Study guide: a helical minibinder on a cupin-domain protein

The target is a cupin 2 conserved barrel domain-containing protein from an Actinomycetes bacterium; cupins are named for their small barrel of beta strands. The binder is a minibinder of 84 residues, built from helices. Everything below, structures and outcomes alike, is model-based prediction, and none of it has been tested experimentally.

Target sequence: MSDKYELISNNAVPKFLEPENALELKTLLNSANSAGAVSVTEVEISGEHRKLRTNSILRTYYLVSGNLEFEVDGETGIFLNPGDLLTLKQGCEYSLKGNAKYLVMNTPAFKDGDDTYLM

Starting binder sequence: QEFGFETEEQQEAFVQAQLDYLDENGIDDEELREEVELFGYRLARFAVKKDLDQDEAIEVLEQRLAMNEPYLSPVIEVFLEVLQ

Structure prediction before any mutation:
């Protein structure tokens, strides 16, 4: 009951689609409900995400289920298993692909300009 | 029927319709043309995987446009002009 906690019910979060990145996503925490501290987005990917550079100070991927492969700064074959976590520091150029559910987190929270698409 | 993408030929026809729109309107921007081509294939394949019909795809495109992403907005507008 108070300003000390907030339950985010997954079923109440609207789904957004990014066809260019093969994504269905739900933003569970954003700048508004985290006071800018962190964004947390639940994502289902079914294909290939466009290559981008992250301008976030720290971007973190946590694999919930399925198969997910990253290419980071030209290095391929970075495979995550469920339960694995991958951190990407500011300036990394990367892409990902698979059939997976994952969380992506930004600290501080995602804001315009945090993604620069390269291809 | 024009929003069926089960074959590569159907996907190519969809992408070509967007490129034709650029030509018909005198839009001579090679970077935009390349982005439209890429986005079109990605949209078509996404629509197959998610079983989207045309109205649902238009809704998705309108939501993406409302996010005001400058690199995508001109691309999305081409698709909305052709599909609507």
């Amino acid at each position: 009951m108070s300003d000390k906690y907030e339950l985010i019910s997954n079923n109440a979060v609207p789904k957004f689609l990014e066809p260019e990145n093969a994504l269905e996503l739900k933003t569970l925490l954003n700048s508004a409900n985290s006071a800018g501290a962190v964004s947390v987005t639940e994502v289902e990917i079914s294909g290939e995400h466009r290559k981008l550079r992250t301008n976030s100070i720290l971007r973190t991927y946590y694999l919930v289920s399925g198969n997910l492969e990253f290419e980071v700064d030209g290095e391929t074959g970075i495979f995550l298993n469920p339960g694995d976590l991958l951190t990407l520091k500011q300036g990394c150029e990367y892409s990902l692909k698979g059939n997976a559910k994952y969380l992506v987190m930004n600290t501080p929270a995602f804001k315009d300009g945090d993604d620069t698409y390269l291809m | 029927q024009e929003f069926g993408f089960e074959t590569e030929e159907q996907q190519e026809a969809f992408v070509q319709a967007q490129l034709d729109y650029l030509d018909e309107n005198g839009i001579d921007d090679e970077e935009l043309r390349e982005e439209v081509e890429l986005f079109g294939y990605r949209l078509a394949r996404f629509a197959v995987k998610k079983d989207l019909d045309q109205d649902e795809a238009i809704e998705v495109l309108e939501q993406r446009l409302a996010m005001n992403e400058p690199y995508l907005s001109p691309v999305i507008e081409v698709f909305l002009e052709v599909l609507q």

The site on the target combines strands and loops. Strand residues Phe16, Leu17, Glu18, Ala22, Leu23, Glu24 and Ser46 lie beside loop residues Pro19, Glu20 and Arg50. It therefore offers a greasy patch, three negative charges and one positive charge. The starting binder covers it mainly with helices 2 and 3. Each step below makes one edit to the reference, which is the best design so far; an edit is kept only if the prediction improves.

Step 1. Q: Which better describes the leucine 72 to glutamine variant, with the edit in helix 4 of the binder: a predicted stronger binder than the reference, or a weaker one?
A: A weaker one, by a large margin in the prediction, so the reference keeps Leu72. In the starting design this leucine only grazes the target's Glu20 and Arg50. With glutamine there, the model finds no dependable placement for the binder, so there are no new contacts to compare. Such slight contact doesn't account for so large a loss. One inference is that position 72 needs a nonpolar side chain, perhaps for the binder's own packing.

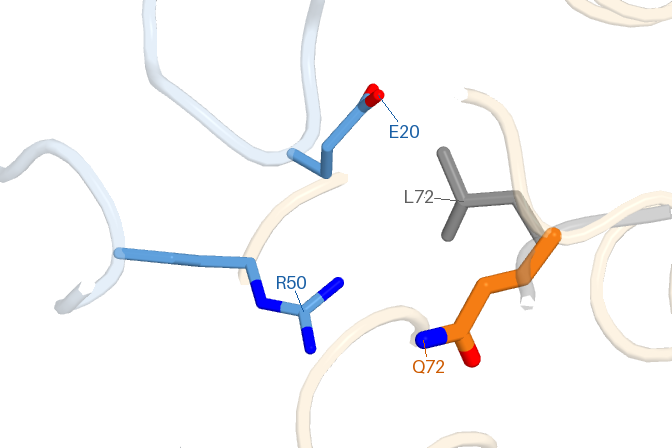
Close-up of leucine 72 to glutamine, with the old side chain in gray, the new one in orange and target residues Glu20 and Arg50 in blue. The close-ups each come from a single predicted structure, whose polar contacts are dashed; a bond that most other predictions lack is treated as absent in the text.

Step 2. Q: Classify the predicted effect of arginine 64 to phenylalanine, in helix 3 of the binder, on binding to the target as increased, decreased, or unchanged.
A: Decreased, and by a large predicted margin; Arg64 stays in the reference. The arginine lies against the target's Glu18 and forms a salt bridge with Glu20. Phenylalanine is large enough to cover a surface but has no charge to offer a glutamate. The variant's pose is too uncertain to read contacts from. The likely reason for the drop is the loss of the positive charge facing Glu20.

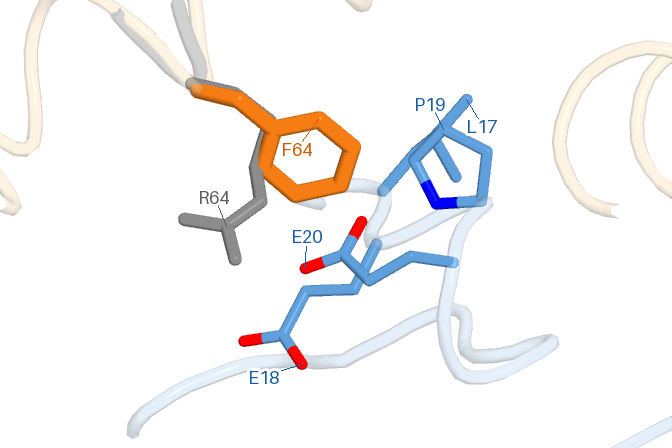
Close-up of arginine 64 to phenylalanine, the variant laid onto the earlier design's pose, with target residues Leu17, Glu18, Pro19 and Glu20.

Step 3. Q: How would you characterise the predicted impact of arginine 64 to glutamate on the bound state?
A: The bound state is predicted to be strongly destabilised, and the reference is unchanged. The same arginine, with its salt bridge to the target's Glu20 and its packing on Glu18, now gives way to a side chain of opposite charge. The model can't place this variant with confidence either. A negative charge brought to a spot lined with the target's glutamates would be expected to repel them, which is a reasonable inference for the loss.

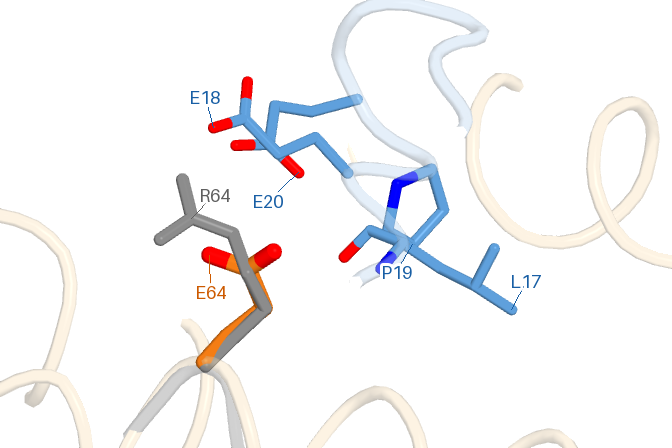
Close-up of arginine 64 to glutamate, the variant laid onto the earlier design's pose, with target residues Leu17, Glu18, Pro19 and Glu20.

Step 4. Q: Which better describes the arginine 42 to glutamate variant, with the edit in helix 2 of the binder: a predicted stronger binder than the reference, or a weaker one?
A: A stronger one, by a large margin in the prediction, so Glu42 joins the reference. The old arginine packs on the target's Glu20 and hydrogen-bonds to the backbone of Glu20 and Glu48. The new glutamate gives up those hydrogen bonds, still packs on Glu20, and gains a salt bridge with the target's Arg50. Elsewhere, the binder's Leu38 now packs on Arg50 too. The gain probably comes from placing a negative charge, rather than a positive one, near Arg50.

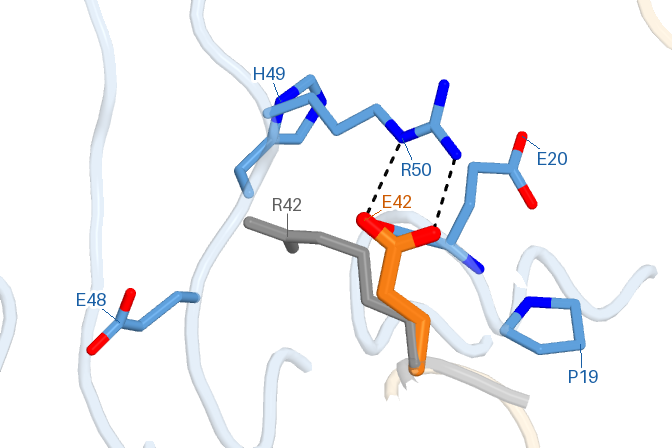
Close-up of arginine 42 to glutamate, with target residues Pro19, Glu20, Glu48, His49 and Arg50.

Step 5. Q: Classify the predicted effect of glutamate 69 to aspartate, in a loop of the binder, on binding to the target as increased, decreased, or unchanged.
A: Increased, by a clear though not large predicted margin; Asp69 is carried forward alongside Glu42. The contacts at the position itself don't explain this. Glu69 has no lasting contact in the reference, while Asp69 sits near the target's Glu20 with the same charge, which should be slightly unfavourable if anything. Other residues shift: the binder's Phe39 gains packing on Pro19, and Arg64 gains packing on Glu18 and Pro19, while Lys49 loses its hydrogen bond to the backbone of Ser46 and its packing there. The benefit may come from those shifts, but that is uncertain.

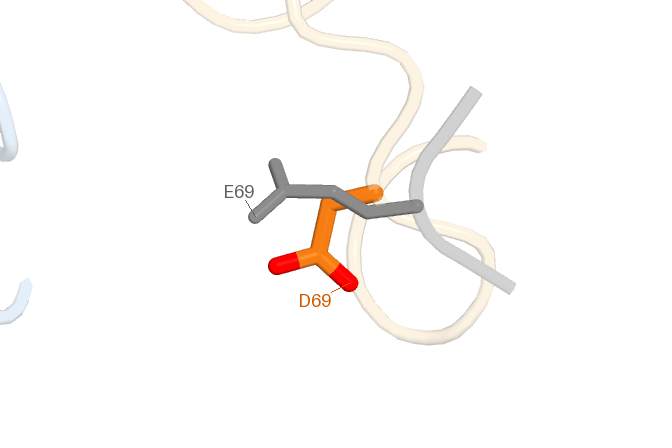
Close-up of glutamate 69 to aspartate, where no target residue is close enough to be drawn.

Step 6. Q: How would you characterise the predicted impact of arginine 64 to valine on the bound state?
A: The bound state is predicted to be strongly destabilised, and Arg64 stays. In the current reference this arginine packs on the target's Glu18 and Pro19 and holds a salt bridge with Glu20. Valine is short and uncharged, so it can't supply that salt bridge. No trustworthy pose emerges, so what valine would touch is unknown. The missing positive charge is again the simplest inferred reason.

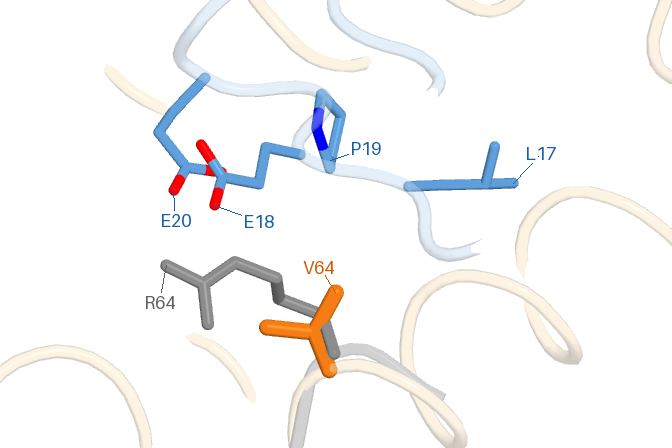
Close-up of arginine 64 to valine, the variant laid onto the earlier design's pose, with target residues Leu17, Glu18, Pro19 and Glu20.

Step 7. Q: Which better describes the arginine 64 to glutamine variant: a predicted stronger binder than the reference, or a weaker one?
A: A weaker one, again by a large predicted margin, and the reference stands. Glutamine is a telling replacement because it is polar and can hydrogen-bond, yet carries no charge. The arginine's salt bridge with the target's Glu20 can't be replaced in kind, and the model loses its confident placement of the binder. The inference is that polarity alone is not enough here.

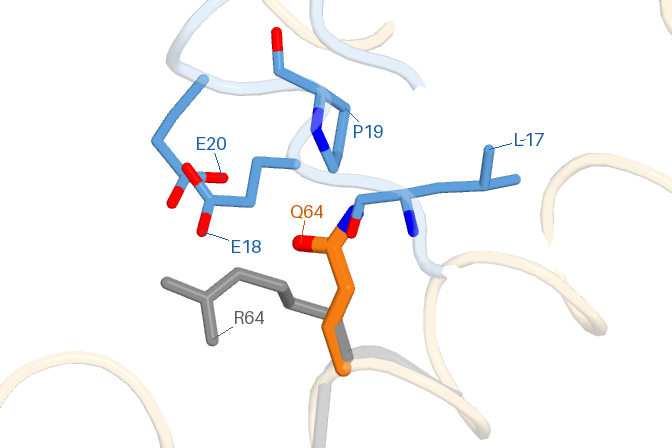
Close-up of arginine 64 to glutamine, the variant laid onto the earlier design's pose, with target residues Leu17, Glu18, Pro19 and Glu20.

Step 8. Q: Classify the predicted effect of leucine 72 to aspartate on binding to the target as increased, decreased, or unchanged.
A: Decreased, by a large predicted margin; Leu72 remains in the reference. In the current design the leucine packs on the target's Glu20. Aspartate swaps a nonpolar side chain for a negatively charged one, and the model no longer gives a reliable pose. Losing the nonpolar side chain is a likely cause, and a negative charge near Glu20 would not be expected to help.

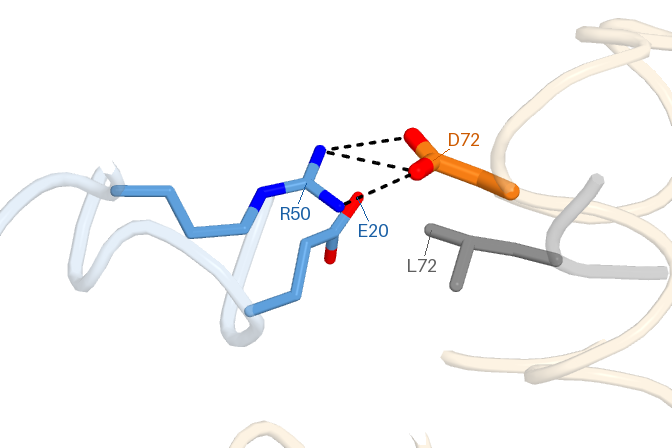
Close-up of leucine 72 to aspartate, with target residues Glu20 and Arg50.

Step 9. Q: How would you characterise the predicted impact of glutamate 42 to arginine, which restores the starting residue while Asp69 stays, on the bound state?
A: The bound state is predicted to be strongly destabilised, so Glu42 is retained. Glutamate packs on the target's Glu20 and pairs with Arg50. Arginine packs on both of those residues, but its charge now matches that of Arg50. The binder's Glu35 also loses its salt bridge with Arg50, Leu38 its packing there, and Gln63 its packing on Phe16. Repulsion between like charges is the likely reason, as the side chain still makes plenty of contact.

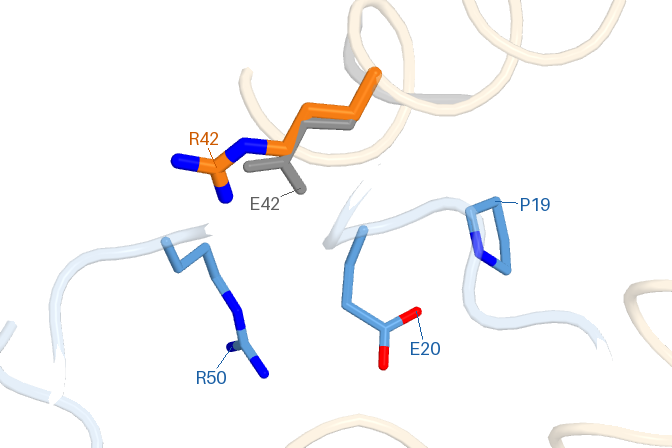
Close-up of glutamate 42 to arginine, with target residues Pro19, Glu20 and Arg50.

Step 10. Q: Which better describes the glutamate 35 to arginine variant, with the edit in helix 2 of the binder: a predicted stronger binder than the reference, or a weaker one?
A: A weaker one, by a plain predicted margin, and Glu35 stays. This glutamate forms a salt bridge with the target's Arg50. Once it is arginine, the side chain keeps no lasting contact with the target. The inferred reason is the lost charge pairing, since a positive side chain has nothing to gain from approaching Arg50.

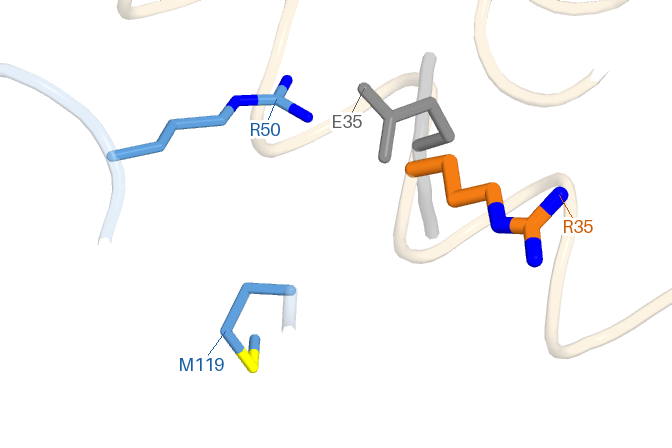
Close-up of glutamate 35 to arginine, with target residues Arg50 and Met119.

Step 11. Q: Classify the predicted effect of glutamate 42 to serine on binding to the target as increased, decreased, or unchanged.
A: Decreased, by a large predicted margin; the reference keeps Glu42. Serine is small and neutral. It replaces the packing on the target's Glu20 and the salt bridge with Arg50 by no more than a light brush against Pro19 and Glu20. The binder's Arg64 also loses its packing on Glu18 and Pro19, while Lys49 gains some on Ser46. Unlike arginine, serine repels nothing here, so the loss suggests that the negative charge itself matters.

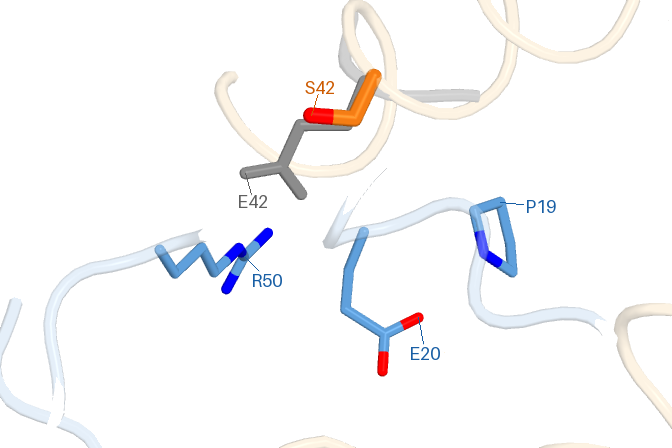
Close-up of glutamate 42 to serine, with target residues Pro19, Glu20 and Arg50.

Step 12. Q: How would you characterise the predicted impact of valine 60 to leucine, in helix 3 of the binder, on the bound state?
A: The bound state is predicted to be destabilised, by a plain rather than a large margin, and Val60 stays. Both side chains are nonpolar, and both pack on the target's Leu17 and Pro19. The differences appear in the neighbours: the binder's Gln63 loses its packing on Phe16, and Arg64 loses its packing on Glu18 and Pro19. The bulkier leucine may disturb this close-fitting stretch of the helix.

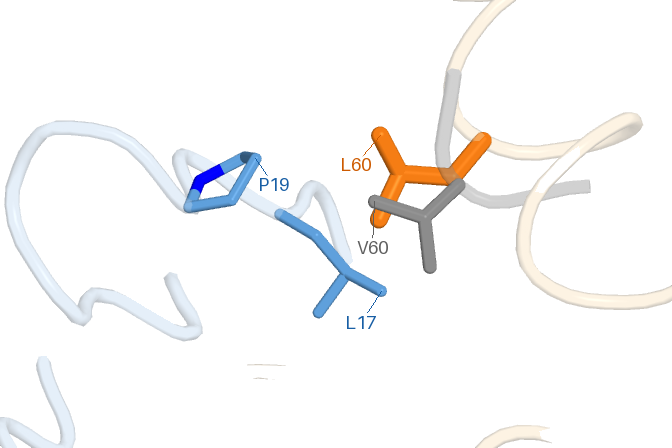
Close-up of valine 60 to leucine, with target residues Leu17 and Pro19.

Step 13. Q: Which better describes the leucine 43 to methionine variant, with the edit in helix 2 of the binder: a predicted stronger binder than the reference, or a weaker one?
A: Neither; it is predicted to bind about equally well, and without a gain the reference keeps Leu43. Leucine packs on the target's Pro19, and methionine does the same. The two side chains are both nonpolar and similar in size, so it is no surprise that one can stand in for the other.

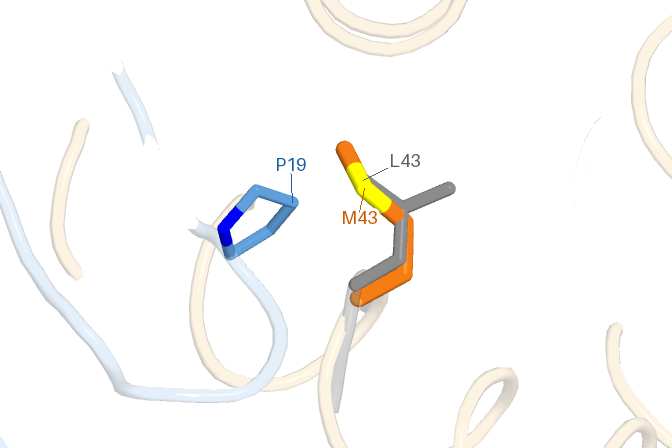
Close-up of leucine 43 to methionine, with target residue Pro19.

Step 14. Q: Classify the predicted effect of arginine 64 to lysine on binding to the target as increased, decreased, or unchanged.
A: Decreased, but by a plain margin in the prediction, less than for the uncharged or negative replacements; Arg64 stays. Lysine keeps the positive charge and the salt bridge with the target's Glu20. What goes is the packing on Glu18 and Pro19, along with that of the binder's Phe39 on Pro19, while Phe46 gains packing on Leu23. The inference is that charge meets most of the need, and arginine's larger side chain adds useful coverage.

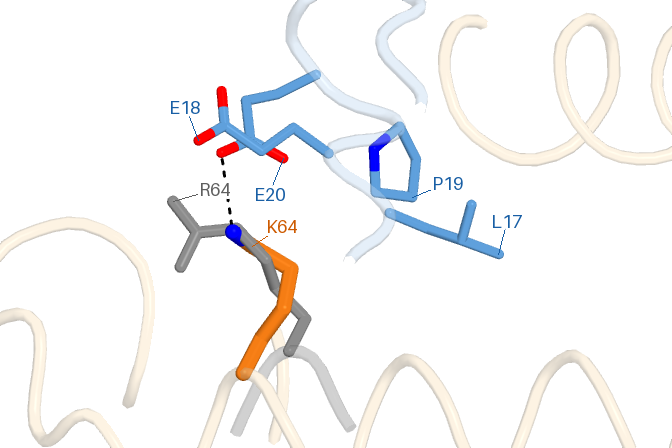
Close-up of arginine 64 to lysine, with target residues Leu17, Glu18, Pro19 and Glu20.

Step 15. Q: How would you characterise the predicted impact of phenylalanine 39 to tyrosine, in helix 2 of the binder, on the bound state?
A: The bound state is predicted to be destabilised, by a plain margin, so Phe39 stays. Phenylalanine packs on the target's Pro19 and Glu20; tyrosine keeps only Glu20. The binder's Arg64 loses its packing on Pro19 as well. Tyrosine is still aromatic but adds a polar hydroxyl group, which may suit the greasy surface of Pro19 less well.

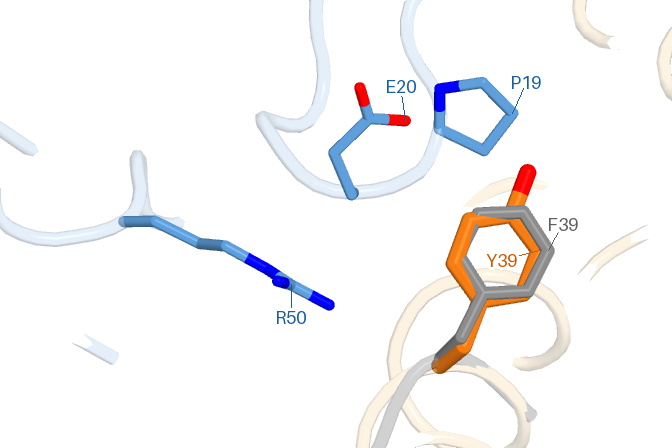
Close-up of phenylalanine 39 to tyrosine, with target residues Pro19, Glu20 and Arg50.

Step 16. Q: Which better describes the lysine 50 to asparagine variant, with the edit in helix 2 of the binder: a predicted stronger binder than the reference, or a weaker one?
A: A weaker one, by a plain predicted margin, and Lys50 stays. The lysine packs on the target's Glu24 and forms a salt bridge with it. Asparagine, shorter and neutral, makes only faint contact with Glu24. The binder's Lys49 gains packing on Ser46, but evidently not enough to compensate. The likely reason is the lost charge pairing with Glu24.

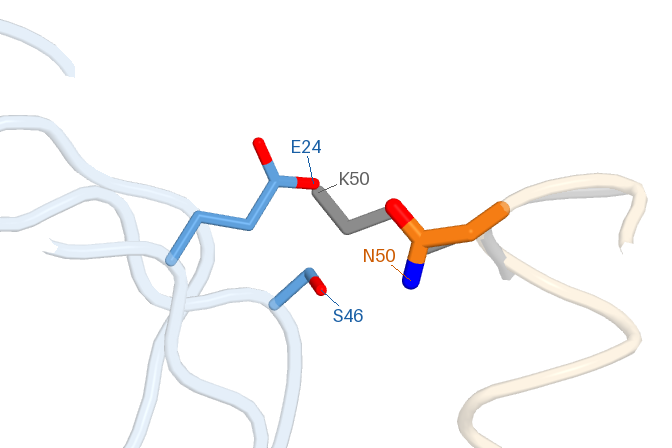
Close-up of lysine 50 to asparagine, with target residues Glu24 and Ser46.

Step 17. Q: Classify the predicted effect of arginine 64 to glutamate, now tried with Glu42 and Asp69 in place, on binding to the target as increased, decreased, or unchanged.
A: Decreased, by a large predicted margin, as when the same edit was made to the starting design; Arg64 stays. The arginine's packing on the target's Glu18 and Pro19 and its salt bridge with Glu20 are at stake, and once more the model commits to no pose. The changed background doesn't rescue the edit, which fits the inference that a negative charge is unwelcome beside Glu18 and Glu20.

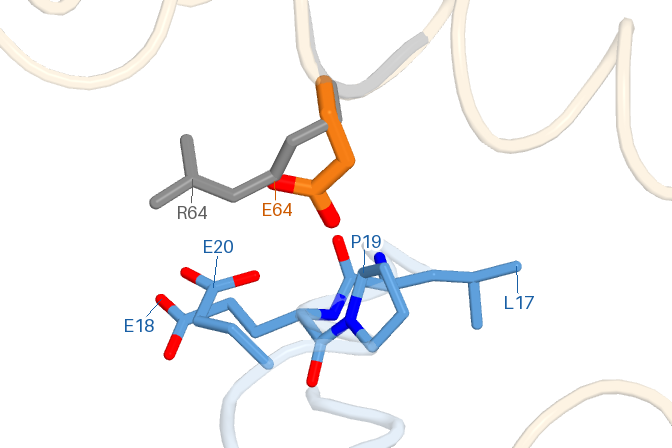
Close-up of arginine 64 to glutamate, the variant laid onto the earlier design's pose, with target residues Leu17, Glu18, Pro19 and Glu20.

Step 18. Q: How would you characterise the predicted impact of leucine 72 to proline on the bound state?
A: The bound state is predicted to be strongly destabilised, and the reference holds on to Leu72. The leucine packs on the target's Glu20; with proline, the binder's placement becomes too uncertain to interpret. Proline is nonpolar, so polarity isn't the problem this time. It is, however, smaller than leucine and tends to disrupt helices, and position 72 lies in one, so damage to the binder's own shape is a plausible cause.

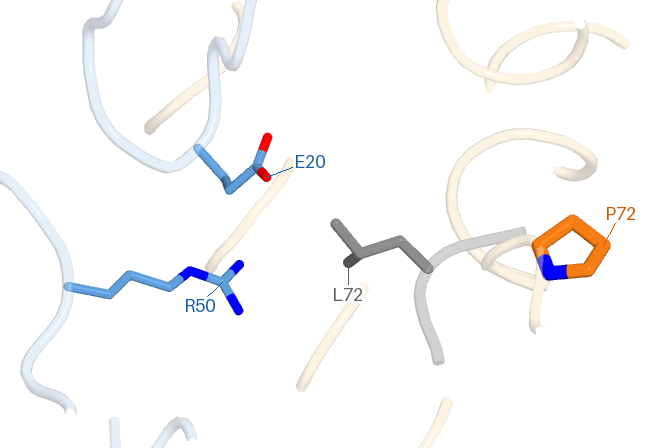
Close-up of leucine 72 to proline, the variant laid onto the earlier design's pose, with target residues Glu20 and Arg50.

Step 19. Q: Which better describes the lysine 50 to histidine variant: a predicted stronger binder than the reference, or a weaker one?
A: A weaker one, by a large predicted margin, so Lys50 remains. Histidine still packs on the target's Glu24 and gains hydrogen bonds to Glu24 and Ser46, but the lysine's salt bridge is gone. Histidine is mostly uncharged at neutral pH, so a weaker pull on Glu24 is a fair inference. The contacts don't explain why it fares worse than asparagine, which touches the target less.

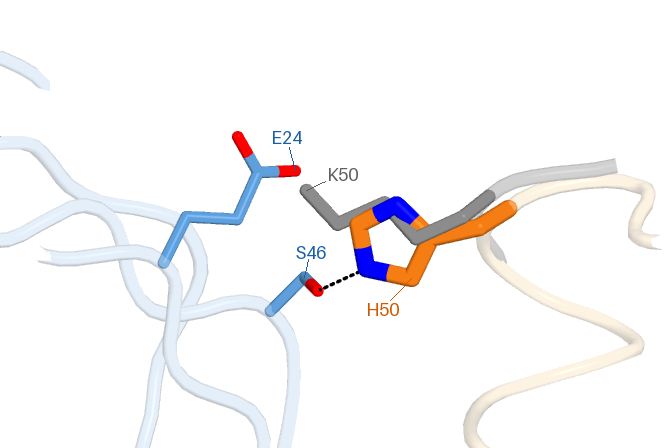
Close-up of lysine 50 to histidine, with target residues Glu24 and Ser46.

The overall best design is the starting binder with two edits, arginine 42 to glutamate and glutamate 69 to aspartate. It is predicted to bind far better than the start.

Final binder sequence: QEFGFETEEQQEAFVQAQLDYLDENGIDDEELREEVELFGYELARFAVKKDLDQDEAIEVLEQRLAMNDPYLSPVIEVFLEVLQ

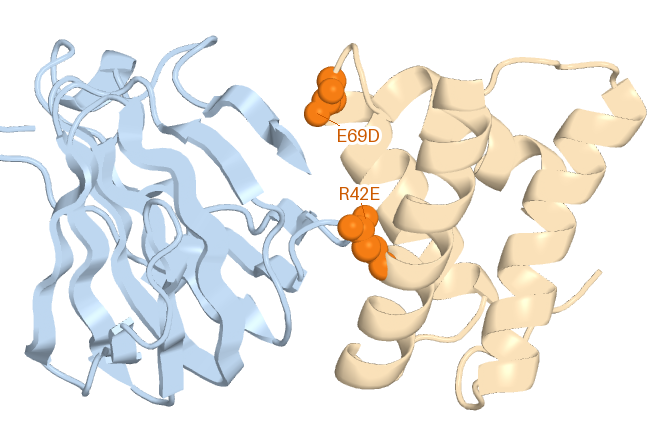
The whole final complex, with the target in pale blue, the binder in pale orange and the side chains that differ from the start as orange spheres.

What does this target want from a binder? The predictions favor matching its charges first. Near the target's Arg50, they favor negative side chains at binder positions 35 and 42. Arginine does worse at both, and serine also fails at 42. Opposite Glu20, they favor a positive side chain at position 64: arginine is best, lysine a weaker substitute, and every neutral or negative replacement tried there does far worse. Opposite Glu24, they favor lysine at position 50 over asparagine or histidine.

Around Leu17 and Pro19, the predictions favor nonpolar side chains that fit closely. Phenylalanine at 39 is preferred to tyrosine, and valine at 60 to the larger leucine, while leucine and methionine are interchangeable at 43. Phe46 also packs on this patch and Leu38 on Arg50, but neither was varied, so their importance is untested.

Leucine at 72 should be kept, since glutamine, aspartate and proline all do far worse, though its modest contacts with the target don't fully show why. Aspartate at 69 is favored over glutamate for reasons the contacts leave unclear, so it is a weak basis for a general rule. The main things to avoid are a positive charge facing Arg50, a lost or reversed charge facing Glu20, and the assumption that more contacts always mean a better prediction: arginine at 42 and histidine at 50 both touch the target well and still do far worse.